# Computational mutants of an 86-residue minibinder against an MPN domain-containing protein

## Starting design and its predicted site

The target was an MPN domain-containing protein from *Companilactobacillus ginsenosidimutans*; the sequence modelled may be one domain of it.

Target sequence: MGNAQACKLLAAVELGARKIERESMPKEQISLSQLGKHLIKKIGNSPQEKLVAVYLDNGFHIIKESTIFIGTVDSATVHPRDVLREGLRLSAPQVIICHNHPGGSLSASPEDERFSERLKKCCELVGINLVDHIIVTPHDFLSFKAQDLI

Starting binder: GPATRIELIEELLRQFGDEFGDAGDEIIELLRDLAEDADDEESRRLLYRLLKRIFRVLRRKGGEDGLDYLAEAEEDRERARRRRRR

Predicted complex (target, then binder):
Amino acid sequence: MGNAQACKLLAAVELGARKIERESMPKEQISLSQLGKHLIKKIGNSPQEKLVAVYLDNGFHIIKESTIFIGTVDSATVHPRDVLREGLRLSAPQVIICHNHPGGSLSASPEDERFSERLKKCCELVGINLVDHIIVTPHDFLSFKAQDLI
Amino acid sequence: GPATRIELIEELLRQFGDEFGDAGDEIIELLRDLAEDADDEESRRLLYRLLKRIFRVLRRKGGEDGLDYLAEAEEDRERARRRRRR
């Protein structure tokens, strides 16, 4: 697939998602730009690190946003099973996770990447699709998917 | 019952350890947590959902051979139990 063809495909997916959201569904369907702005507003200014999971149906509509953990996000305090348990409760086929960086850095730490990798493997084993991992600051967001980190 | 299914899944996840790594351990821990609370209706419902999802994934990975693999693992466990009683 060439670069121009890939750009056209990405644009078409984004436009289609926005059109469907406006016309048909009580549940909010997601675009990355809209979700990123929403998550900045939700947790971007939090002085504590938080991990939020956004659970989605197969049509990319939000089922629920759940705060999974509040405090330092690392392998000793946040476990993939905490994300999975809530996903099972909701019967959610897909999930996006998000956490904030109170210090303002918009880069993924090695620990952030390791957690995403572990979570992705856990999700695969139970048939949940980890769509993305989003880092937010007060002013911007970073998508692991857009950076080819996931 | 559910206990037997959990033991079978634990054995299968150990046998695929290189493929699943730490993810297998995490899923086993979740299975055990839900099974400990199995008197609670929600925990029992979640346990069933988790078991169903894991079997679906394992069946897809193994195809029809995955079902034979699960049966063989259960048979080996039964042989080990009989040896301990002898």

The structures were computed, and each effect reported here is likewise a score of the modelled interface, with no experiment behind it.

The binder was modelled as a helical minibinder lying against two target helices, one spanning Pro80 to Arg89 and the other Arg118 to Val126. This surface combined basic residues (Arg81, Arg85, Arg89, Arg118 and Lys121) with an apolar patch (Leu84, Leu88, Leu125 and Val126). Binder helix 2 brought Glu26 and Asp33 to the arginines, while Leu13, Phe20, Ile27, Leu50 and Val57 met the apolar patch. Binder Arg49 and Arg53, on helix 3, hydrogen-bonded to target backbone.

Each mutant was compared with the parent, the best design so far, and replaced it only if predicted to be better.

## Asp33 to Ser and Ile54 to Glu

Asp33, on binder helix 2, formed salt bridges with target Arg81 and Arg85. Ile54, on helix 3, lightly touched target Leu125 and Val126. In this binder, the two mutations together were predicted to reduce binding sharply. The model no longer placed the binder with confidence, so no new contacts could be read. A plausible reason is the loss of a negative charge facing two arginines, together with a new charge beside apolar residues.

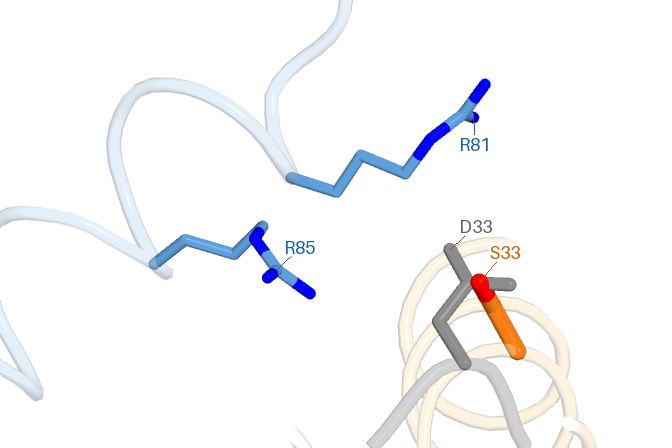
Close-up of Asp33 to Ser, with the old side chain in gray, the new one in orange, and target Arg81 and Arg85 in blue. In every panel, a dashed line is a polar contact in that particular model; the text counts only contacts that most of the models share.

## Glu29 to Asp and Leu30 to Ala

Both residues sat on binder helix 2. Glu29 packed against target Arg81, and Leu30 against target Arg81 and Arg85. Under this pair of mutations, the predicted affinity moved steeply downward. The binding pose was again uncertain. Both new side chains were shorter, which probably weakened the packing over the arginines, but the two effects could not be separated.

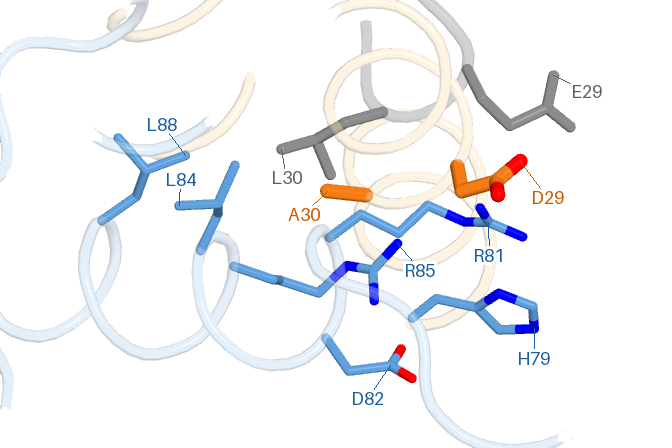
Leu30 to Ala and Glu29 to Asp, laid onto the parent's pose near target Arg81, Leu84, Arg85 and Leu88.

## Glu26 to Gly and Leu46 to Phe

Glu26 formed salt bridges with target Arg81 and Arg118, hydrogen-bonded to the backbone of Arg81, and packed on Pro80, Arg81 and Cys122. Leu46, on helix 3, packed on target Leu88 and Arg89. Should the binder carry both mutations, its affinity for the target would be expected to fall by a large margin. No reliable contacts remained to compare. Glycine has no side chain with which to replace the acid's contacts, a likely contributor, although the role of Phe46 stayed unresolved.

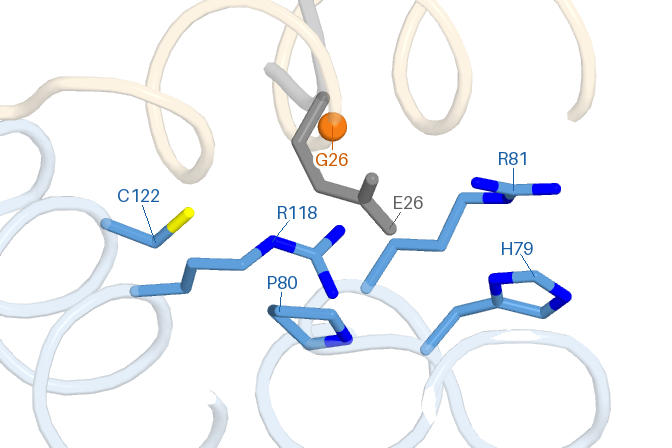
Glu26 to Gly, laid onto the parent's pose near target Pro80, Arg81, Arg118 and Cys122.

## Phe20 to Leu, Leu30 to Ala, Arg49 to Tyr and Leu50 to Asn

In the parent, Phe20 packed on target Leu125, Leu30 on Arg81 and Arg85, and Leu50 on Leu88 and Val126. Arg49 hydrogen-bonded to Ser91 and to the backbone of Leu88 and Arg89. In this binder, the four mutations were predicted to reduce binding.

The pose shifted. Ala30 still packed on target Arg81, Leu84 and Arg85, but Leu20 made only slight contact with Leu125, and Tyr49 only slight contact with Ser91. Asn50 hydrogen-bonded to the backbone of Leu88 while losing Val126. The drop may reflect the lost Arg49 hydrogen bonds and a polar group in an apolar pocket.

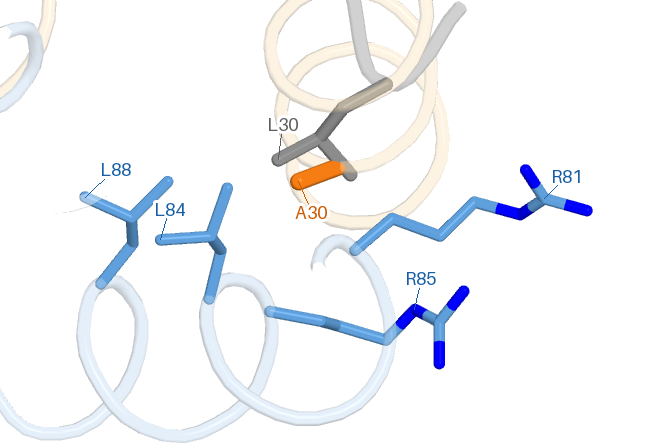
Leu30 to Ala, with target Arg81, Leu84, Arg85 and Leu88.

## Glu7 to Arg, Glu26 to Asp, Ile27 to Val and Asp37 to Glu

Glu26 held the salt bridges and packing described above, and Ile27 packed on target Leu125 and Val126. Glu7 and Asp37 had no steady target contact. Under these four mutations, the predicted affinity moved upward, and the mutant became the new parent.

Asp26 kept its salt bridge with target Arg118 but lost the one with Arg81, which binder Glu29 now took up. Val27 packed on target Cys122, Leu125 and Val126. Glu37 formed a salt bridge with Arg85, while Asp33 gave up its own with that residue. The longer acid at position 37 may have helped by reaching Arg85, but the gain belonged to the set as a whole. Arg7 still touched nothing.

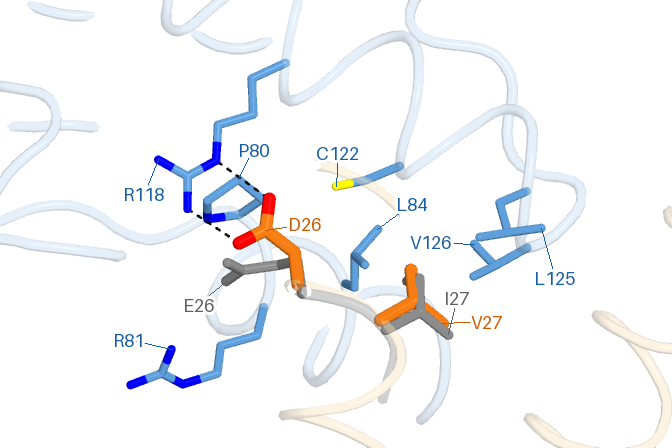
Glu26 to Asp and Ile27 to Val, with target Pro80, Arg81, Arg118, Cys122, Leu125 and Val126.

## Val27 to Gly, Glu37 to Lys, Glu42 to Tyr and Leu46 to Val

In the new parent, Val27 packed on target Cys122, Leu125 and Val126, and Glu37 bridged to Arg85. Glu42 packed on target Arg89, and Leu46 on Leu88 and Arg89. Should the binder carry these mutations, its affinity for the target would be predicted to fall heavily. The pose became unreliable. Lys37 placed a positive charge where target Arg85 had met a negative one, which probably contributed, as may the smaller apolar residues.

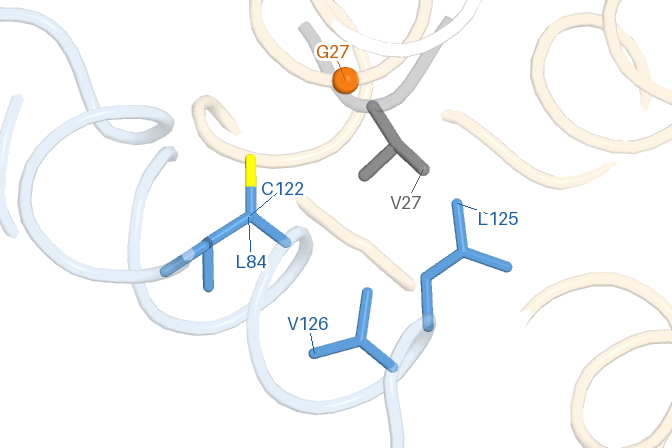
Val27 to Gly, laid onto the parent's pose near target Leu84, Cys122, Leu125 and Val126.

## Glu36 to Ala and Glu37 to Asp

Glu36 had no steady target contact, whereas Glu37 formed the salt bridge with target Arg85. In this binder, the pair was predicted to leave binding essentially unaltered, and the parent was retained. Asp37 lost its bridge, and Glu42 no longer packed on target Arg89. The shorter acid probably could not reach Arg85, yet the prediction implied that this bridge was not essential.

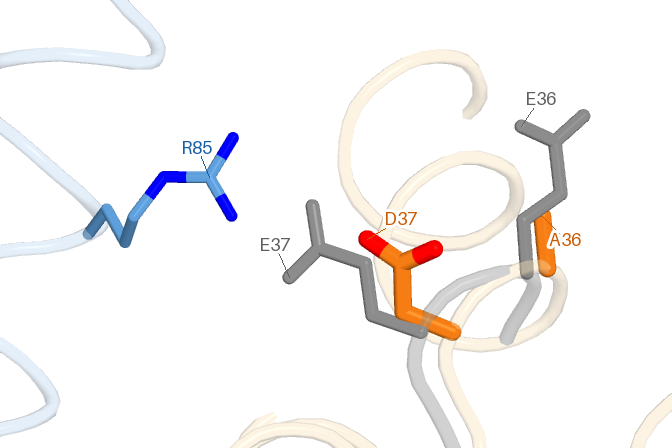
Glu37 to Asp and Glu36 to Ala, with target Arg85.

## Leu30 to Ala and Ala38 to Leu

Leu30 packed on target Arg81, Leu84 and Arg85, while Ala38, in a loop, had no steady target contact. Under these two mutations, the predicted affinity moved far downward. No dependable pose was obtained. The smaller side chain at position 30 probably lost apolar packing, but an effect of Leu38 on the binder's own fold could not be excluded.

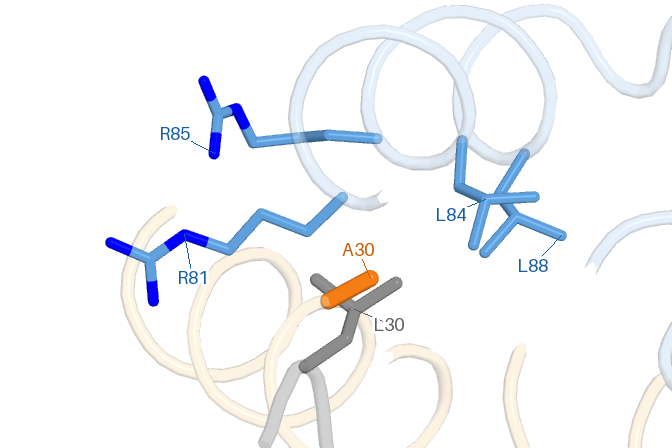
Leu30 to Ala, with target Arg81, Leu84, Arg85 and Leu88.

## Phe20 to Lys, Val27 to Tyr, Arg49 to His and Leu50 to Val

Phe20 packed on target Leu125, Val27 on Cys122, Leu125 and Val126, and Leu50 on Leu88 and Val126. Arg49 packed on target Leu88 and hydrogen-bonded to its backbone and to Ser91. Should the binder carry all four mutations, its affinity for the target would be predicted to fall greatly. The model gave no trustworthy arrangement. Lysine's charge was probably unsuited to the place beside Leu125, and the bulk of Tyr27 may also have been hard to fit.

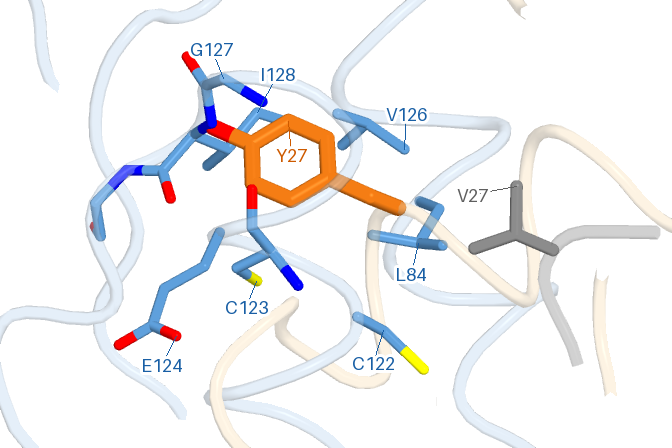
Val27 to Tyr, laid onto the parent's pose near target Leu84, Cys122, Val126 and Gly127.

## Phe20 to Asp, Ala23 to Asp, Arg49 to Trp and Leu50 to His

Ala23 packed on target Lys121 and Cys122; the other three residues held the contacts just described. In this binder, the combination was predicted to reduce binding severely. The pose was lost. An aspartate near Lys121 might look favorable by charge, but any such benefit did not rescue the set. Polar groups at the apolar positions 20 and 50 offered a likely reason.

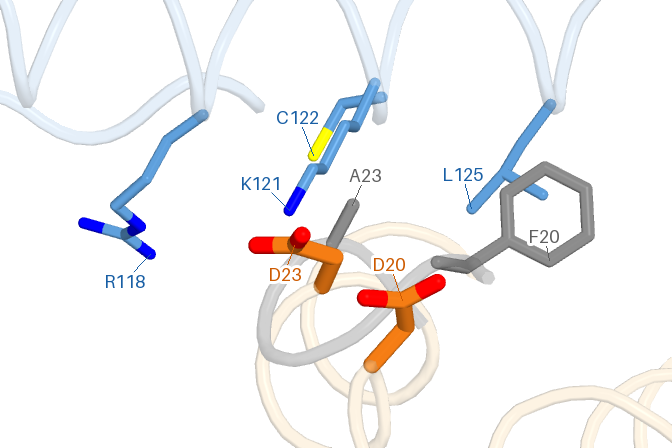
Ala23 to Asp and Phe20 to Asp, with target Arg118, Lys121, Cys122 and Leu125.

## Leu50 to Glu, Val57 to Ser, Asp65 to Arg and Ala80 to Val

Leu50 packed on target Leu88 and Val126, and Val57 on Leu125. Asp65 and Ala80 lay away from the interface. Under these mutations, the predicted affinity moved strongly downward. Glu50 turned to target Ser91, packing on it and forming a hydrogen bond, but lost Leu88 and Val126. Ser57 made only slight contact with Gly127, and Leu46 lost Leu88. The likely cause was the replacement of apolar packing with polar groups.

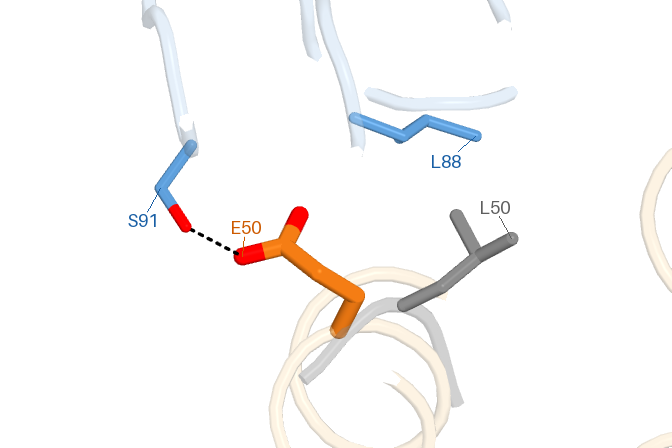
Leu50 to Glu, with the old binder laid onto the new pose near target Leu88 and Ser91.

## Glu19 to Trp and Arg49 to Val

Glu19, in a loop, grazed target Lys121. Arg49 packed on Leu88 and hydrogen-bonded to its backbone and to Ser91. Should the binder carry both mutations, its affinity for the target would be predicted to fall. Trp19 gained only slight contact with target Lys121 and Glu124, and Val49 had none that was steady. Valine cannot form arginine's side-chain hydrogen bonds, which probably accounted for part of the loss.

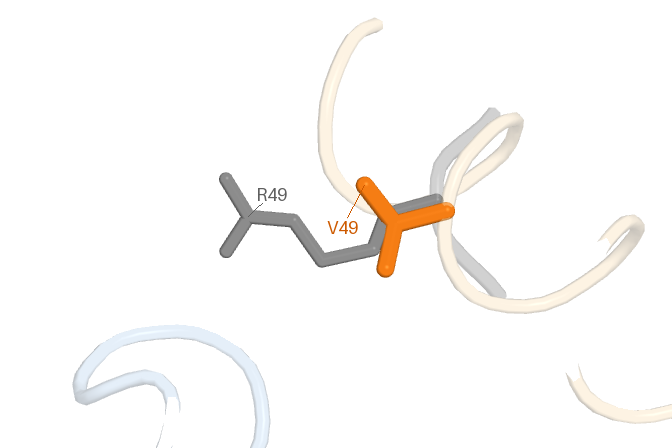
Arg49 to Val, with the old binder laid onto the new pose and no target residue close enough to be drawn.

## Asp26 to Glu, Glu29 to Asp, Arg49 to Lys and Leu50 to Lys

Asp26 bridged to target Arg118 and packed on Pro80 and Cys122, and Glu29 bridged to Arg81. Arg49 and Leu50 held their usual contacts around Leu88. In this binder, the set was predicted to reduce binding by a wide margin.

Glu26 recovered the starting design's salt bridges with target Arg81 and Arg118, and Asp29 kept its bridge to Arg81. Lys49, however, had no steady contact, and Lys50 reached only Leu88. The fall may therefore have come from helix 3, where a charge entered an apolar site and Arg49's hydrogen bonds disappeared.

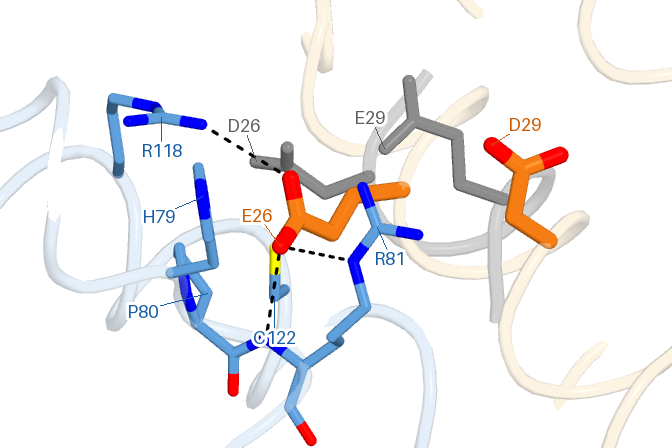
Asp26 to Glu and Glu29 to Asp, with target Pro80, Arg81, Arg118 and Cys122.

## Glu29 to Tyr, Arg49 to Leu, Arg53 to Leu and Val57 to Met

Glu29 bridged to target Arg81, and Arg49 to Leu88 and Ser91 through hydrogen bonds. Arg53 packed on Leu88 and Val126 and hydrogen-bonded to the Val126 backbone, while Val57 packed on Leu125. Under these mutations, the predicted affinity moved downward. Tyr29 still packed on target Arg81, Leu53 on Val126 and Met57 on Leu125, but Leu49 scarcely met Leu88. Apolar contact largely survived, so the loss of charged and hydrogen-bonding groups was the likelier reason.

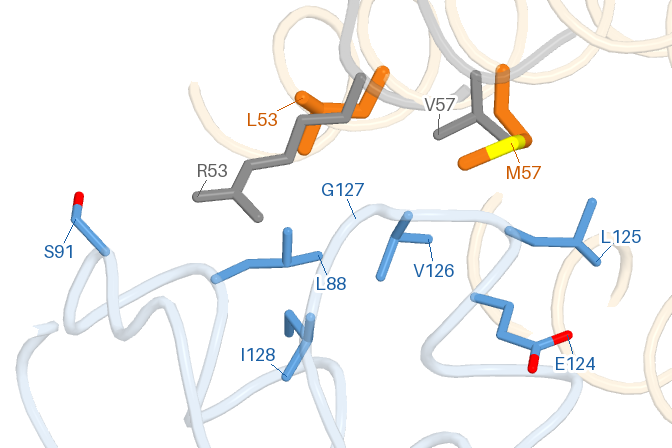
Arg53 to Leu and Val57 to Met, with target Leu88, Leu125, Val126 and Gly127.

## Leu50 to Glu, Ile54 to Val, Val57 to Ser and Leu67 to Gln

Leu50 packed on target Leu88 and Val126, Val57 on Leu125, and Ile54 lightly touched Leu125 and Val126. Leu67 had no steady target contact. Should the binder carry this set, its affinity for the target would be predicted to fall substantially. Glu50 kept Leu88 but lost Val126, and Val54 remained in light contact. Ser57 gained hydrogen bonds to the backbone of target Glu124 and Leu125 while still packing on Leu125. These evidently did not compensate, perhaps because Glu50 put a charge in the apolar patch.

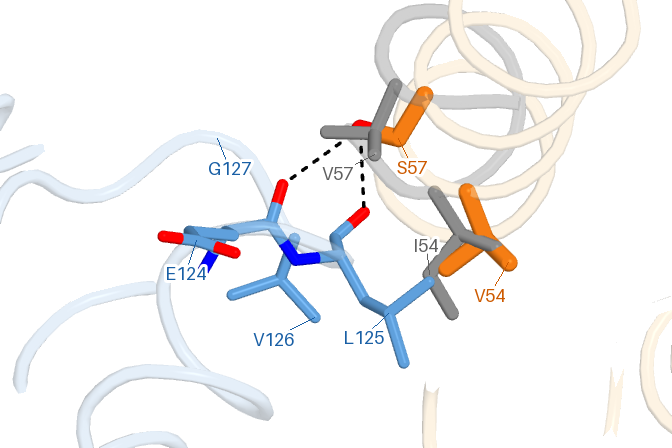
Val57 to Ser and Ile54 to Val, with the old binder laid onto the new pose near target Glu124, Leu125, Val126 and Gly127.

## Leu13 to Tyr, Leu30 to Val, Glu42 to Asp and Leu50 to Gln

Leu13, on helix 1, packed on target Leu125, and Leu30 on Arg81, Leu84 and Arg85. Glu42 packed on Arg89, and Leu50 on Leu88 and Val126. In this binder, the four mutations were predicted to reduce binding. Val30 kept all of its predecessor's contacts, but Tyr13 and Asp42 had no steady ones, and Gln50 lost Val126. The probable reason was poorer apolar packing at positions 13 and 50.

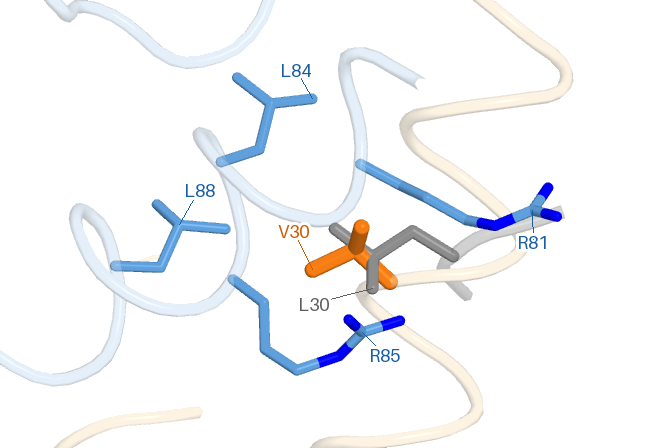
Leu30 to Val, with target Arg81, Leu84, Arg85 and Leu88.

## Leu8 to Arg and Ile54 to Val

Leu8, on helix 1, had no steady target contact, and Ile54 lightly touched target Leu125 and Val126. Under these two mutations, the predicted affinity moved upward, and the mutant became the parent. Val54 now packed on target Leu125, while Arg8 still touched nothing. The smaller side chain may have settled better against Leu125, but this contact alone did not fully explain the gain, and a contribution from Arg8 could not be ruled out.

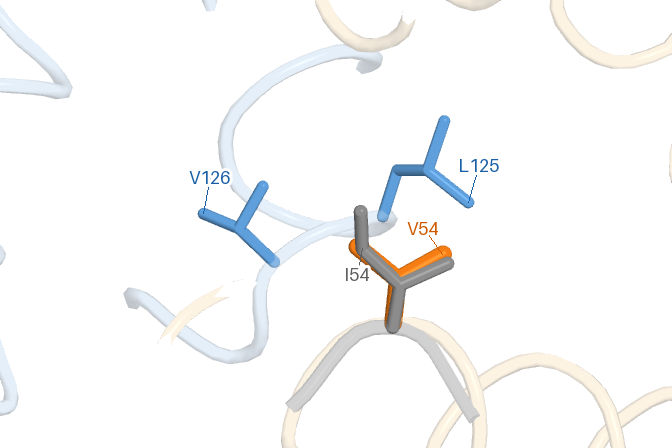
Ile54 to Val, with target Leu125 and Val126.

## Asp25 to Glu, Glu29 to Asp, Leu30 to Ala and Val57 to Ala

Asp25 had no steady target contact. Glu29 packed on and bridged to target Arg81, Leu30 packed on Arg81, Leu84 and Arg85, and Val57 on Leu125. Should the binder carry these mutations, its affinity for the target would be predicted to fall far. The pose shifted. Asp29 kept its contacts, but Ala30 retained only Arg81, and Ala57 barely met Leu125. Leu13, Glu42 and Arg49 also lost packing. Two smaller apolar side chains probably left the interface less well filled.

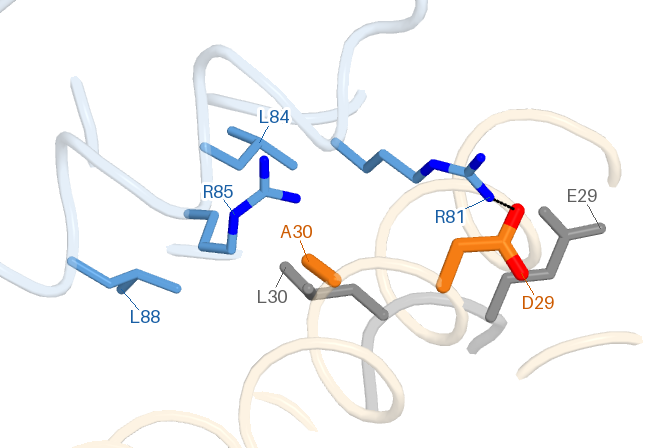
Leu30 to Ala and Glu29 to Asp, with target Arg81, Leu84, Arg85 and Leu88.

## Best predicted design

The best-ranked design was the mutant that added Leu8 to Arg and Ile54 to Val to the earlier Glu7 to Arg, Glu26 to Asp, Ile27 to Val and Asp37 to Glu. It was predicted to bind better than the starting design.

Final binder: GPATRIRRIEELLRQFGDEFGDAGDDVIELLRDLAEEADDEESRRLLYRLLKRVFRVLRRKGGEDGLDYLAEAEEDRERARRRRRR

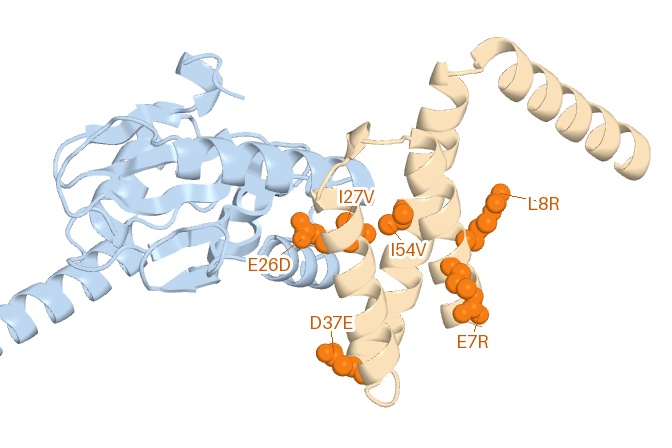
The whole final complex, with the target in pale blue, the binder in pale orange, and the side chains that differ from the start as orange spheres.

## What this target appears to want from a binder

The predictions favored apolar side chains against target Leu88, Leu125 and Val126. In the final binder these came from Leu13, Phe20, Val27, Leu46, Leu50, Val54, Val57 and Leu58. Position 50 gave the most consistent signal: Asn, Val, His, Glu, Lys and Gln all appeared in weaker predicted mutants. Since valine is also apolar, leucine's size may matter there too, although every one of these changes came with others. Leu30 likewise seemed worth keeping, as every mutant with Ala or Val in its place was predicted to be weaker.

Acidic side chains suited the target's arginines. The final binder used Asp26 for Arg118, Glu29 and Asp33 for Arg81, and Glu37 for Arg85. Not every bridge appeared essential, since Asp37 lost its contact without a predicted penalty. Arg49 merited retention for its hydrogen bonds to Ser91 and the Leu88 backbone: six different replacements all accompanied predicted losses, though never alone.

The predictions advised against placing charged or polar groups in the apolar patch, shrinking its side chains without care, or removing acids that face arginines. Smaller was not always worse, since valine at positions 27 and 54 belonged to the improved sets. Because nearly all mutations were tested in combination, these preferences remain hypotheses for single-mutation tests and experiment.